# Fitting a minibinder to a YgjP-like metallopeptidase

A protein surface that mixes charged and oily side chains poses an awkward chemical problem. A binder gains by covering the oily parts, but any polar group it pulls out of water needs a new partner. Our target, a bacterial YgjP-like metallopeptidase domain-containing protein, offers just such a site: a mostly helical surface where arginines lie among leucines, isoleucines and aromatic rings.

The target sequence: MAQQKLTPLADAESRRLATLEKRYRNAARIQIESRVTHYHPITGGNYTSVTIRDQKSRWGSCSSRGTLSFNYRLIFAPPVVLDYVVVHELCHLTQMNHSRDFWDMVASVMPDYKIQKTWLREHGHELTLENHLRRLGIPVTLD

The starting design, a 64-residue minibinder: GEEEADDREDEFILALDFLLRFNGGSLRQYKRLLRMYDEDPERGNRRLAELQAAAAEAAAAEQR

Modelled complex:
Amino acid sequence: MAQQKLTPLADAESRRLATLEKRYRNAARIQIESRVTHYHPITGGNYTSVTIRDQKSRWGSCSSRGTLSFNYRLIFAPPVVLDYVVVHELCHLTQMNHSRDFWDMVASVMPDYKIQKTWLREHGHELTLENHLRRLGIPVTLD
Amino acid sequence: GEEEADDREDEFILALDFLLRFNGGSLRQYKRLLRMYDEDPERGNRRLAELQAAAAEAAAAEQR
Repeated sequence: MAQQKLTPLADAESRRLATLEKRYRNAARIQIESRVTHYHPITGGNYTSVTIRDQKSRWGSCSSRGTLSFNYRLIFAPPVVLDYVVVHELCHLTQMNHSRDFWDMVASVMPDYKIQKTWLREHGHELTLENHLRRLGIPVTLD
Repeated sequence: GEEEADDREDEFILALDFLLRFNGGSLRQYKRLLRMYDEDPERGNRRLAELQAAAAEAAAAEQR
């Protein structure tokens, strides 16, 4: 019967994908924390923690308590796009809404931020582990 | 066995992906080096280490 076609190969491939996701999550944490450390002296404000998440609807957020949260899938974006999200959330430490003052602060750090903002709007949905591995020519084989 | 070899290849893939994306490398270079690793993992690892060292030296030179 075809009921068991997915057991051994599907299990092994699923474990490899889970292991790769874990490795990319760790890489994302290291890179994002490095970029937060880099930009924080420029943008100012105080943050209490950096958290890495996998959320469907957000690339980043800043809580009123100073928790900076970032989607690990930013590691699959161009480096400057990852930096834009970092700068965006850091600017929220002192400008909680999307006022003119907020965007002036973003622009003072990244004058061309609109390019990265547009890139995320148009391409953000493509930032998945499976799409990234496919771009690298690594087979994603299980249907 | 196979899981250990997959883990080593995955480590190579991640390190190479990072190196090239953050140092101006191309997908063509990525595919070439991955093929080199697949044919001879020790040669692939030596080449990755050479590129990592070159990137580190370039970064240090910019700071001087």

All the structures and binding effects here come from computation, not measurement.

In the starting model, the binder's first helix supplies most of the interface. Its acidic residues E3, E9, D10 and E11 form salt bridges with a positive patch made of the target's R15, R16 and R23. Farther along, binder residues I13, L14, D17, F18, R21 and F22 meet a mixed stretch of the surface, while L27 and Y30 on the second helix rest against target L136. Each mutant is built from the running best, initially this design, and compared with it.

## E3W

With E3W, predicted binding weakens. Binder E3 sits near the beginning of the first helix, where it forms a salt bridge with target R15. Tryptophan cannot replace that charge pairing, and the mutant has no reliable modelled position on the target. The missing salt bridge is a plausible cause, though there are no new contacts to inspect.

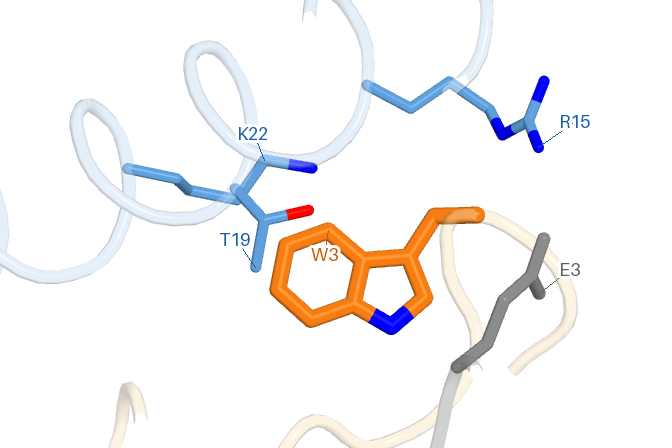
E3W overlaid on the earlier design's pose, with the old side chain in gray, the new one in orange, and target R15, T19 and K22 in blue. Here and below, any dashes link polar atoms that lie close in one sampled model; the text follows the consensus of the predictions, so the two can differ.

## R21E

If R21E were made, binding would probably be compromised. On the first helix, binder R21 donates a hydrogen bond to the backbone of target I75 and lies against target H132. Glutamate is shorter and cannot donate that bond, which may be why the mutant finds no convincing placement.

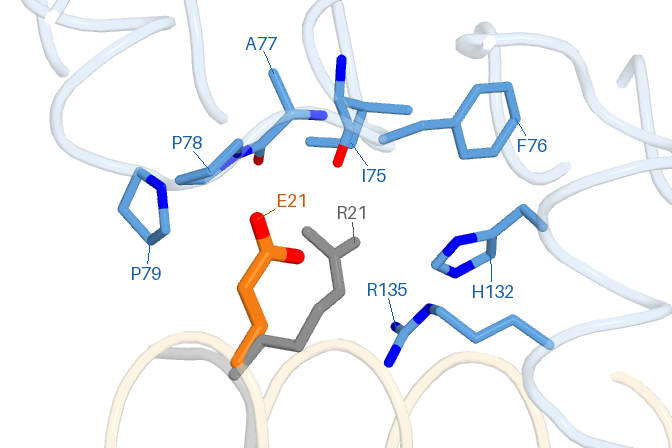
R21E overlaid on the earlier pose, near target I75, F76, A77, P78, P79, H132 and R135.

## I13H and R21K

As a result of I13H and R21K, some predicted affinity is lost. Histidine puts a polar ring where binder I13 made a hydrophobic contact with target I138. Lysine keeps the charge of binder R21 but lacks its flat guanidinium group, which is good at both hydrogen bonding and stacking. The modelled complex is uncertain, and either mutation could be responsible.

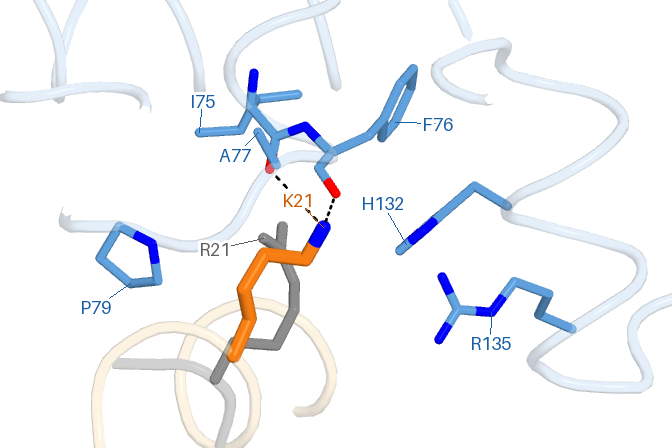
R21K beside target I75, F76, A77, P79, H132 and R135.

## Y30H

For Y30H, the computed verdict is an impaired binder. Y30 reaches from the binder's second helix to lean on target L136, whereas the histidine mutant cannot be placed with confidence. A smaller, more polar ring is probably a poorer partner for leucine.

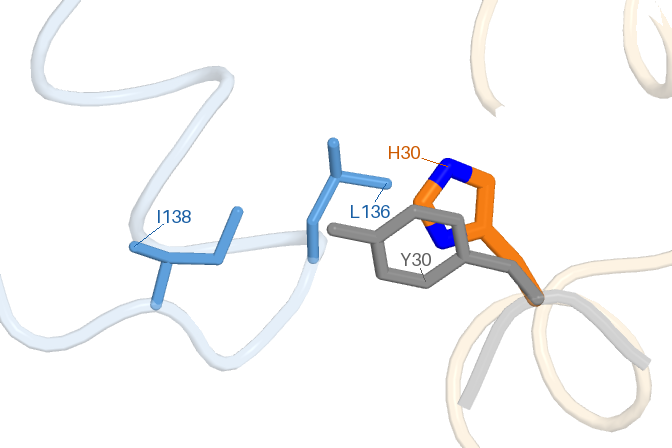
Y30H beside target L136 and I138.

## K31Y

The K31Y mutant's predicted affinity seems lower than that of the running best. Binder K31, on the second helix, only grazes target R135 and L136, so there is little contact to lose. With no dependable pose for the tyrosine mutant, the contacts do not explain this result.

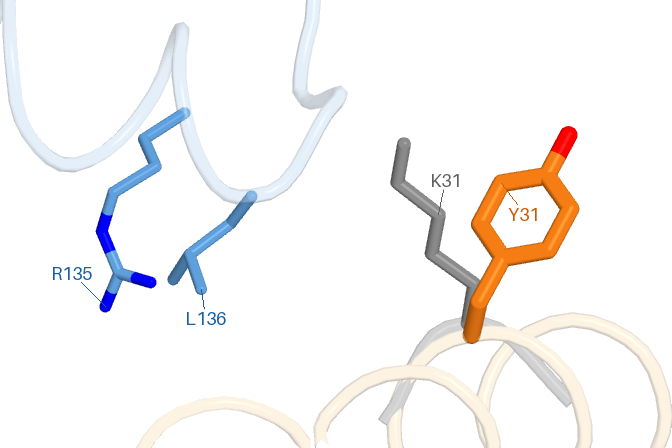
K31Y superimposed on the earlier pose, next to target R135 and L136.

## L14E and R21T

If L14E and R21T are introduced, binding is expected to weaken. Binder L14 nestles against target R23 and Y24, and glutamate would bring a charge into that packing, potentially at a cost despite the nearby arginine. Threonine is probably too short to reach the target's I75 backbone as binder R21 does. No clear binding arrangement emerges, and the two effects cannot be separated.

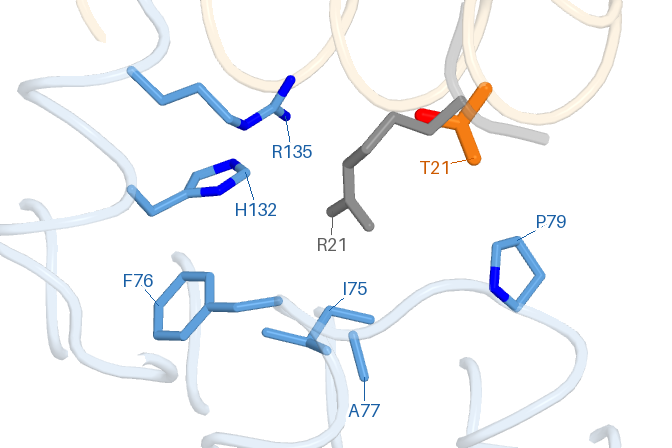
R21T overlaid on the earlier pose, with target I75, F76, A77, P79, H132 and R135.

## D10P and L14K

With D10P and L14K, modelled binding weakens. Binder D10 contacts target L20 and forms a salt bridge with target R16. Proline removes the charge and tends to disrupt a helix, while lysine at binder position 14 would put a positive charge beside target R23. Either could account for the mutant's lack of a well-defined pose.

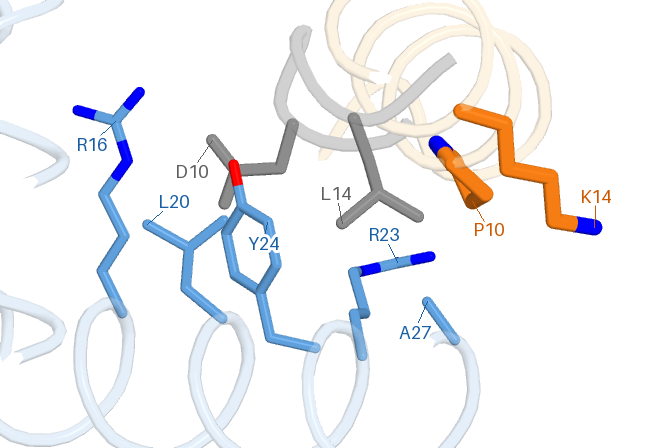
D10P and L14K superimposed on the earlier pose, with target R16, L20, R23, Y24 and A27.

## L14Y

Making L14Y alone is predicted to compromise binding. The binder's leucine fits against target R23 and Y24, but the tyrosine mutant yields no trustworthy interface. One reasonable inference is that this spot has too little room for a large aromatic ring.

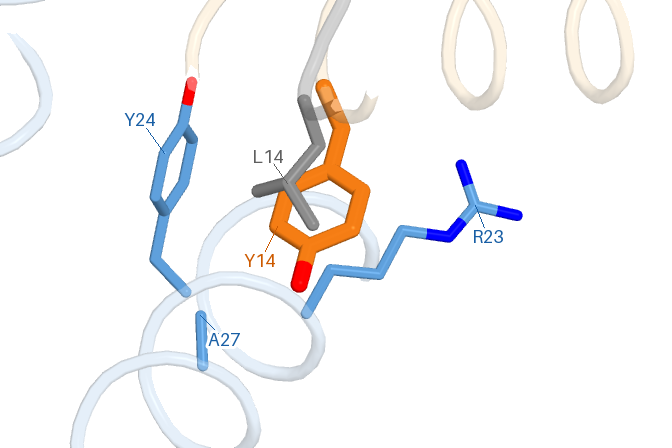
L14Y beside target R23, Y24 and A27.

## R21Y and K31I

As a result of R21Y and K31I, computed affinity falls. The binder gives up the arginine that engages target I75 and H132, along with a lysine that skims target R135 and L136. Where the replacements would sit is unresolved. The arginine had more contact to lose, but this pair cannot assign the blame.

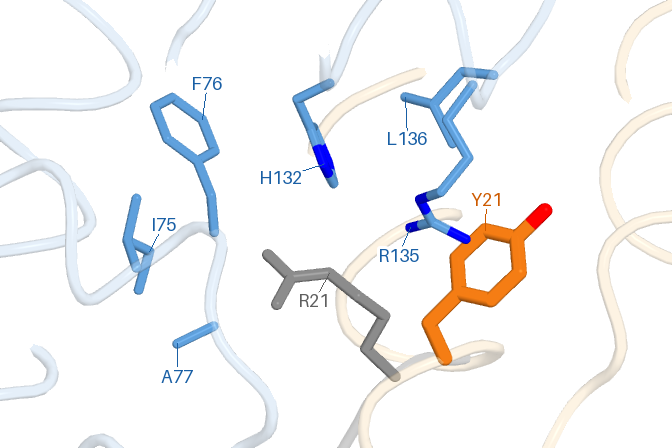
R21Y overlaid on the earlier pose, near target I75, F76, A77, H132, R135 and L136.

## R21N

The predicted verdict on R21N is a weaker binder. Asparagine can donate hydrogen bonds, but it may not span the distance to the target's I75 backbone or cover target H132 as arginine does. The mutant's placement is uncertain, and the starting design remains the running best.

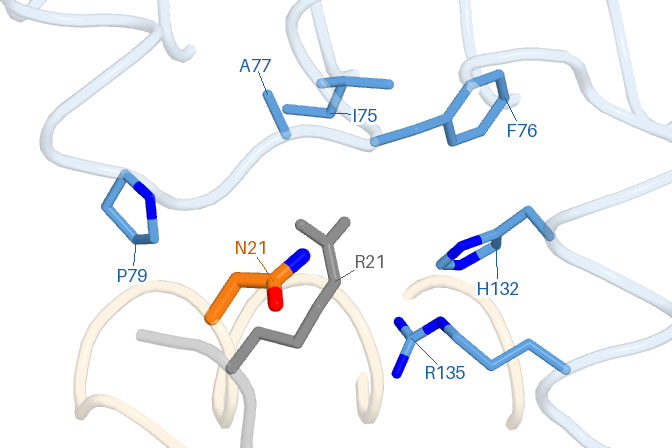
R21N with target I75, F76, A77, P79, H132 and R135.

## L14V

The L14V mutant's predicted affinity appears far higher than that of the running best. Valine touches the same target residues as leucine, R23 and Y24, but new contacts form elsewhere. Binder D7 makes a salt bridge with target R23, binder D17 settles against target Y24, and binder F22 reaches target I75.

Valine is still hydrophobic but shorter, which may let the whole helix sit more snugly. A mutation can matter well beyond its own contacts. L14V is carried forward.

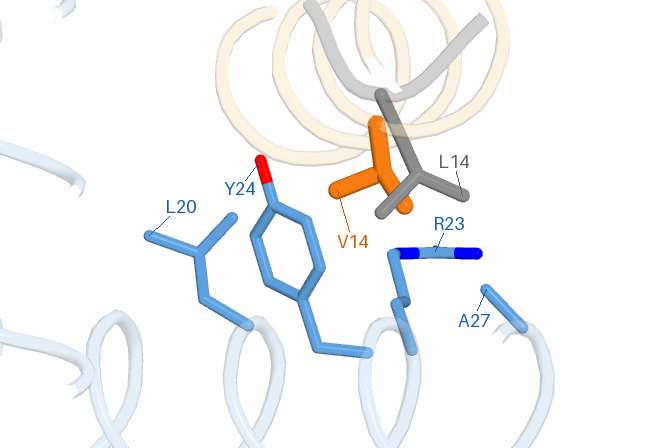
L14V beside target L20, R23, Y24 and A27.

## D6M and Y30F

If D6M and Y30F are introduced, binding is expected to improve. On the first helix, binder D6 had no consistent contact, whereas methionine lies along target R16. On the second, phenylalanine keeps the tyrosine's contact with target L136 and adds target I138. Binder L27 also gains contact with L136.

Both mutations make chemical sense: arginine has a hydrocarbon stem that methionine can cover, and removing tyrosine's hydroxyl suits an oily patch. Neither is tested alone, so the credit belongs to the pair, and both join L14V in the running best.

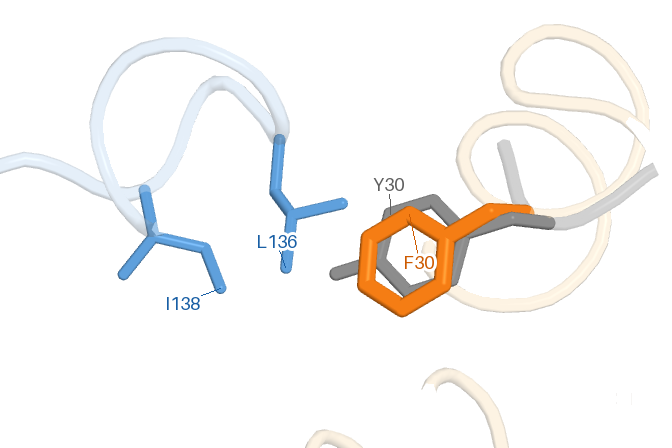
Y30F beside target L136 and I138.

## V14N

With V14N, predicted binding weakens sharply. Binder V14 sits against target R23 and Y24, and with asparagine there the model no longer settles on a binding arrangement. The two side chains are similar in size, which suggests that this position needs to be nonpolar as well as compact. Valine stays.

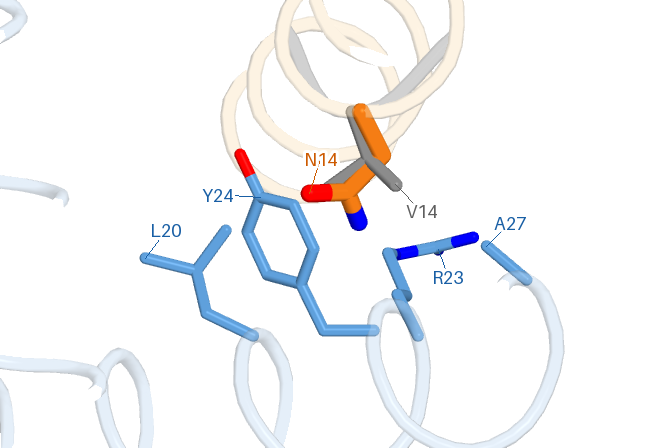
V14N overlaid on the earlier pose, with target L20, R23, Y24 and A27.

## E11Y and K31D

Making E11Y and K31D would be expected to compromise binding severely. In the running best, binder E11 rests against target R23, and binder K31 brushes target R135 and L136. Tyrosine removes a negative charge beside the arginine patch, and aspartate is a poor helix former. Either might hurt, but without a reliable structure the cause stays open.

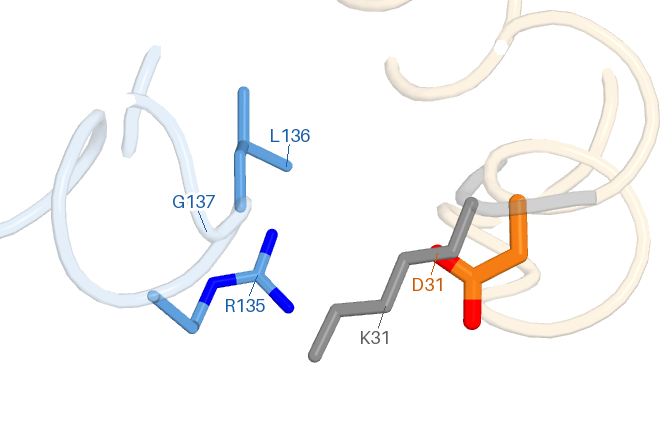
K31D superimposed on the earlier pose, near target R135, L136 and G137.

## I13Y and R21V

As a result of I13Y and R21V, much predicted affinity is lost. The binder's new Y13 looks productive, keeping contact with target I138, adding target L20 and hydrogen bonding to target R16. However, binder M6 loses its hold on R16. Binder V21 only skims target I75 and P79, giving up the backbone hydrogen bond and the contact with target H132.

Removing R21 also removes a positive charge close to target R135, yet any relief is evidently outweighed. The result fits the other losses at position 21, although Y13 may contribute too.

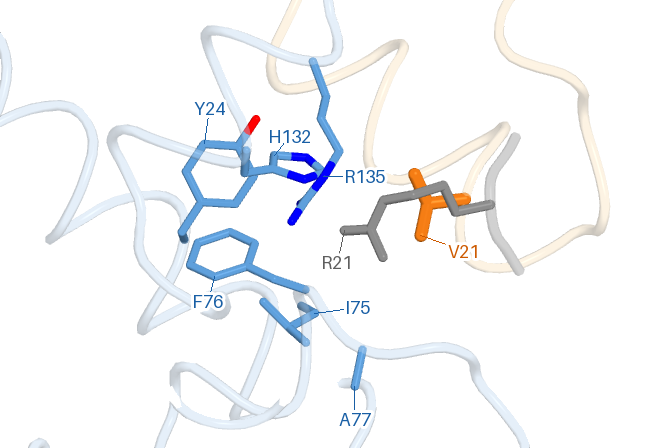
R21V with target Y24, I75, F76, A77, H132 and R135.

## F30I

For F30I, the computed verdict is a much poorer binder. Isoleucine still meets target L136 but no longer reaches target I138. Binder K31 gains contact with L136, while binder D17 loses it. Hydrophobicity alone seems insufficient here, and the breadth of the phenyl ring probably matters. F30 is retained.

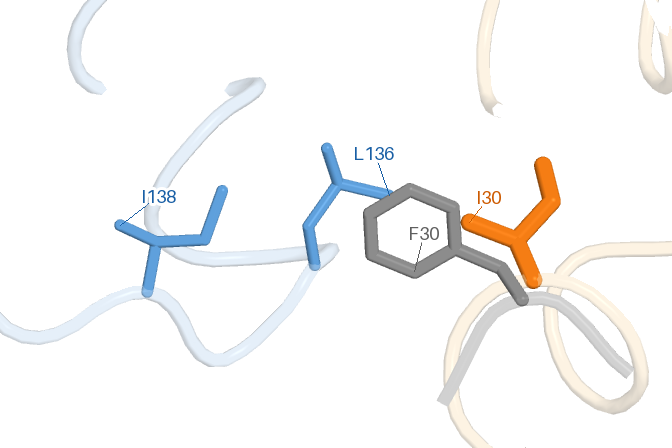
F30I beside target L136 and I138.

## F18T

Compared with the running best, the F18T mutant seems to have higher predicted affinity. On the first helix, binder F18 contacts target A27, Q31 and I75. Threonine keeps A27 and I75 and trades Q31 for target Y24. As at position 14, one helical turn away, a compact branched side chain may fit the surface more comfortably than a larger one. F18T joins the running best.

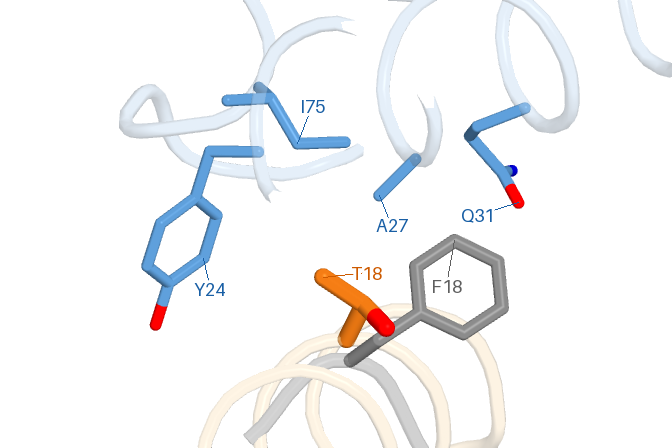
F18T with target Y24, A27, Q31 and I75.

## K31Q

If K31Q is introduced, binding is expected to stay about the same. The binder's lysine makes only glancing contact with target R135 and L136, and glutamine makes no lasting contact at all. The positive charge appears dispensable, though K31Y shows that not every replacement is harmless. The running best keeps K31.

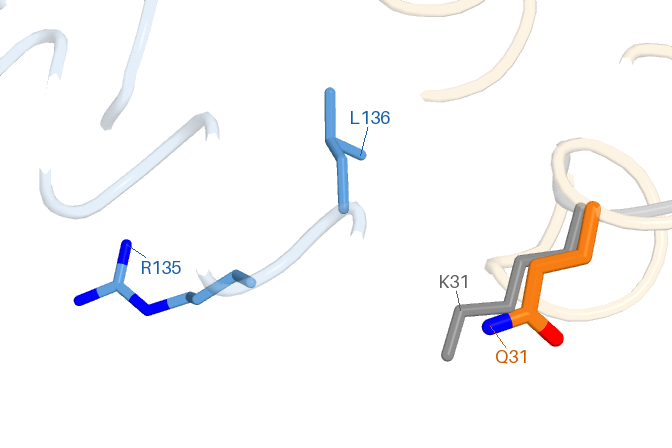
K31Q near target R135 and L136.

## D7E

With D7E, predicted binding holds steady. Binder D7 forms a salt bridge with target R23, while the longer glutamate merely brushes it. That particular bridge may contribute little, or a nearby negative charge may be enough. The mutation is not carried forward.

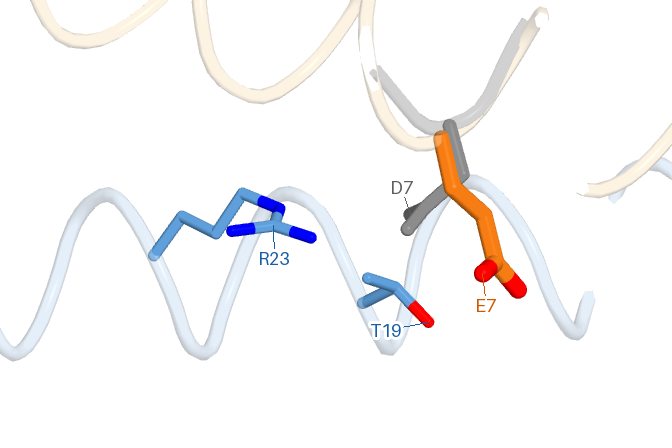
D7E beside target T19 and R23.

## What this target wants from a binder

The best design overall combines D6M, L14V, F18T and Y30F. It has a confidently modelled interface and is predicted to bind far better than the starting design.

Its sequence: GEEEAMDREDEFIVALDTLLRFNGGSLRQFKRLLRMYDEDPERGNRRLAELQAAAAEAAAAEQR

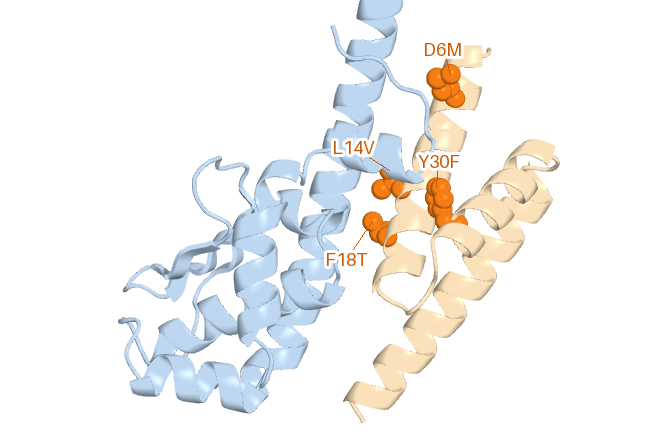
The whole final complex, with the target in pale blue, the binder in pale orange and side chains that differ from the start as orange spheres.

The predictions favor compact side chains in the middle of the binder's first helix, facing target Y24: nonpolar valine at position 14 and threonine at 18. Beside them, binder D17 hydrogen bonds to target Y24 and H132, and binder R21 reaches the backbone of target I75. Every mutant lacking that arginine ranks lower. Binder I13 and F22 add hydrophobic contacts on either side, although D17 and F22 are never varied and I13 is never varied alone.

Toward the target's arginine patch, the favored design presents acidic residues at positions 3, 7, 10 and 11, with either acid acceptable at 7, plus methionine at 6. On the second helix, it covers target L136 with leucine at 27 and phenylalanine at 30, while position 31 tolerates lysine or glutamine.

The predictions argue against bulky or polar side chains at binder position 14, tryptophan at 3, histidine or isoleucine at 30, tyrosine at 31, and giving up the arginine at 21.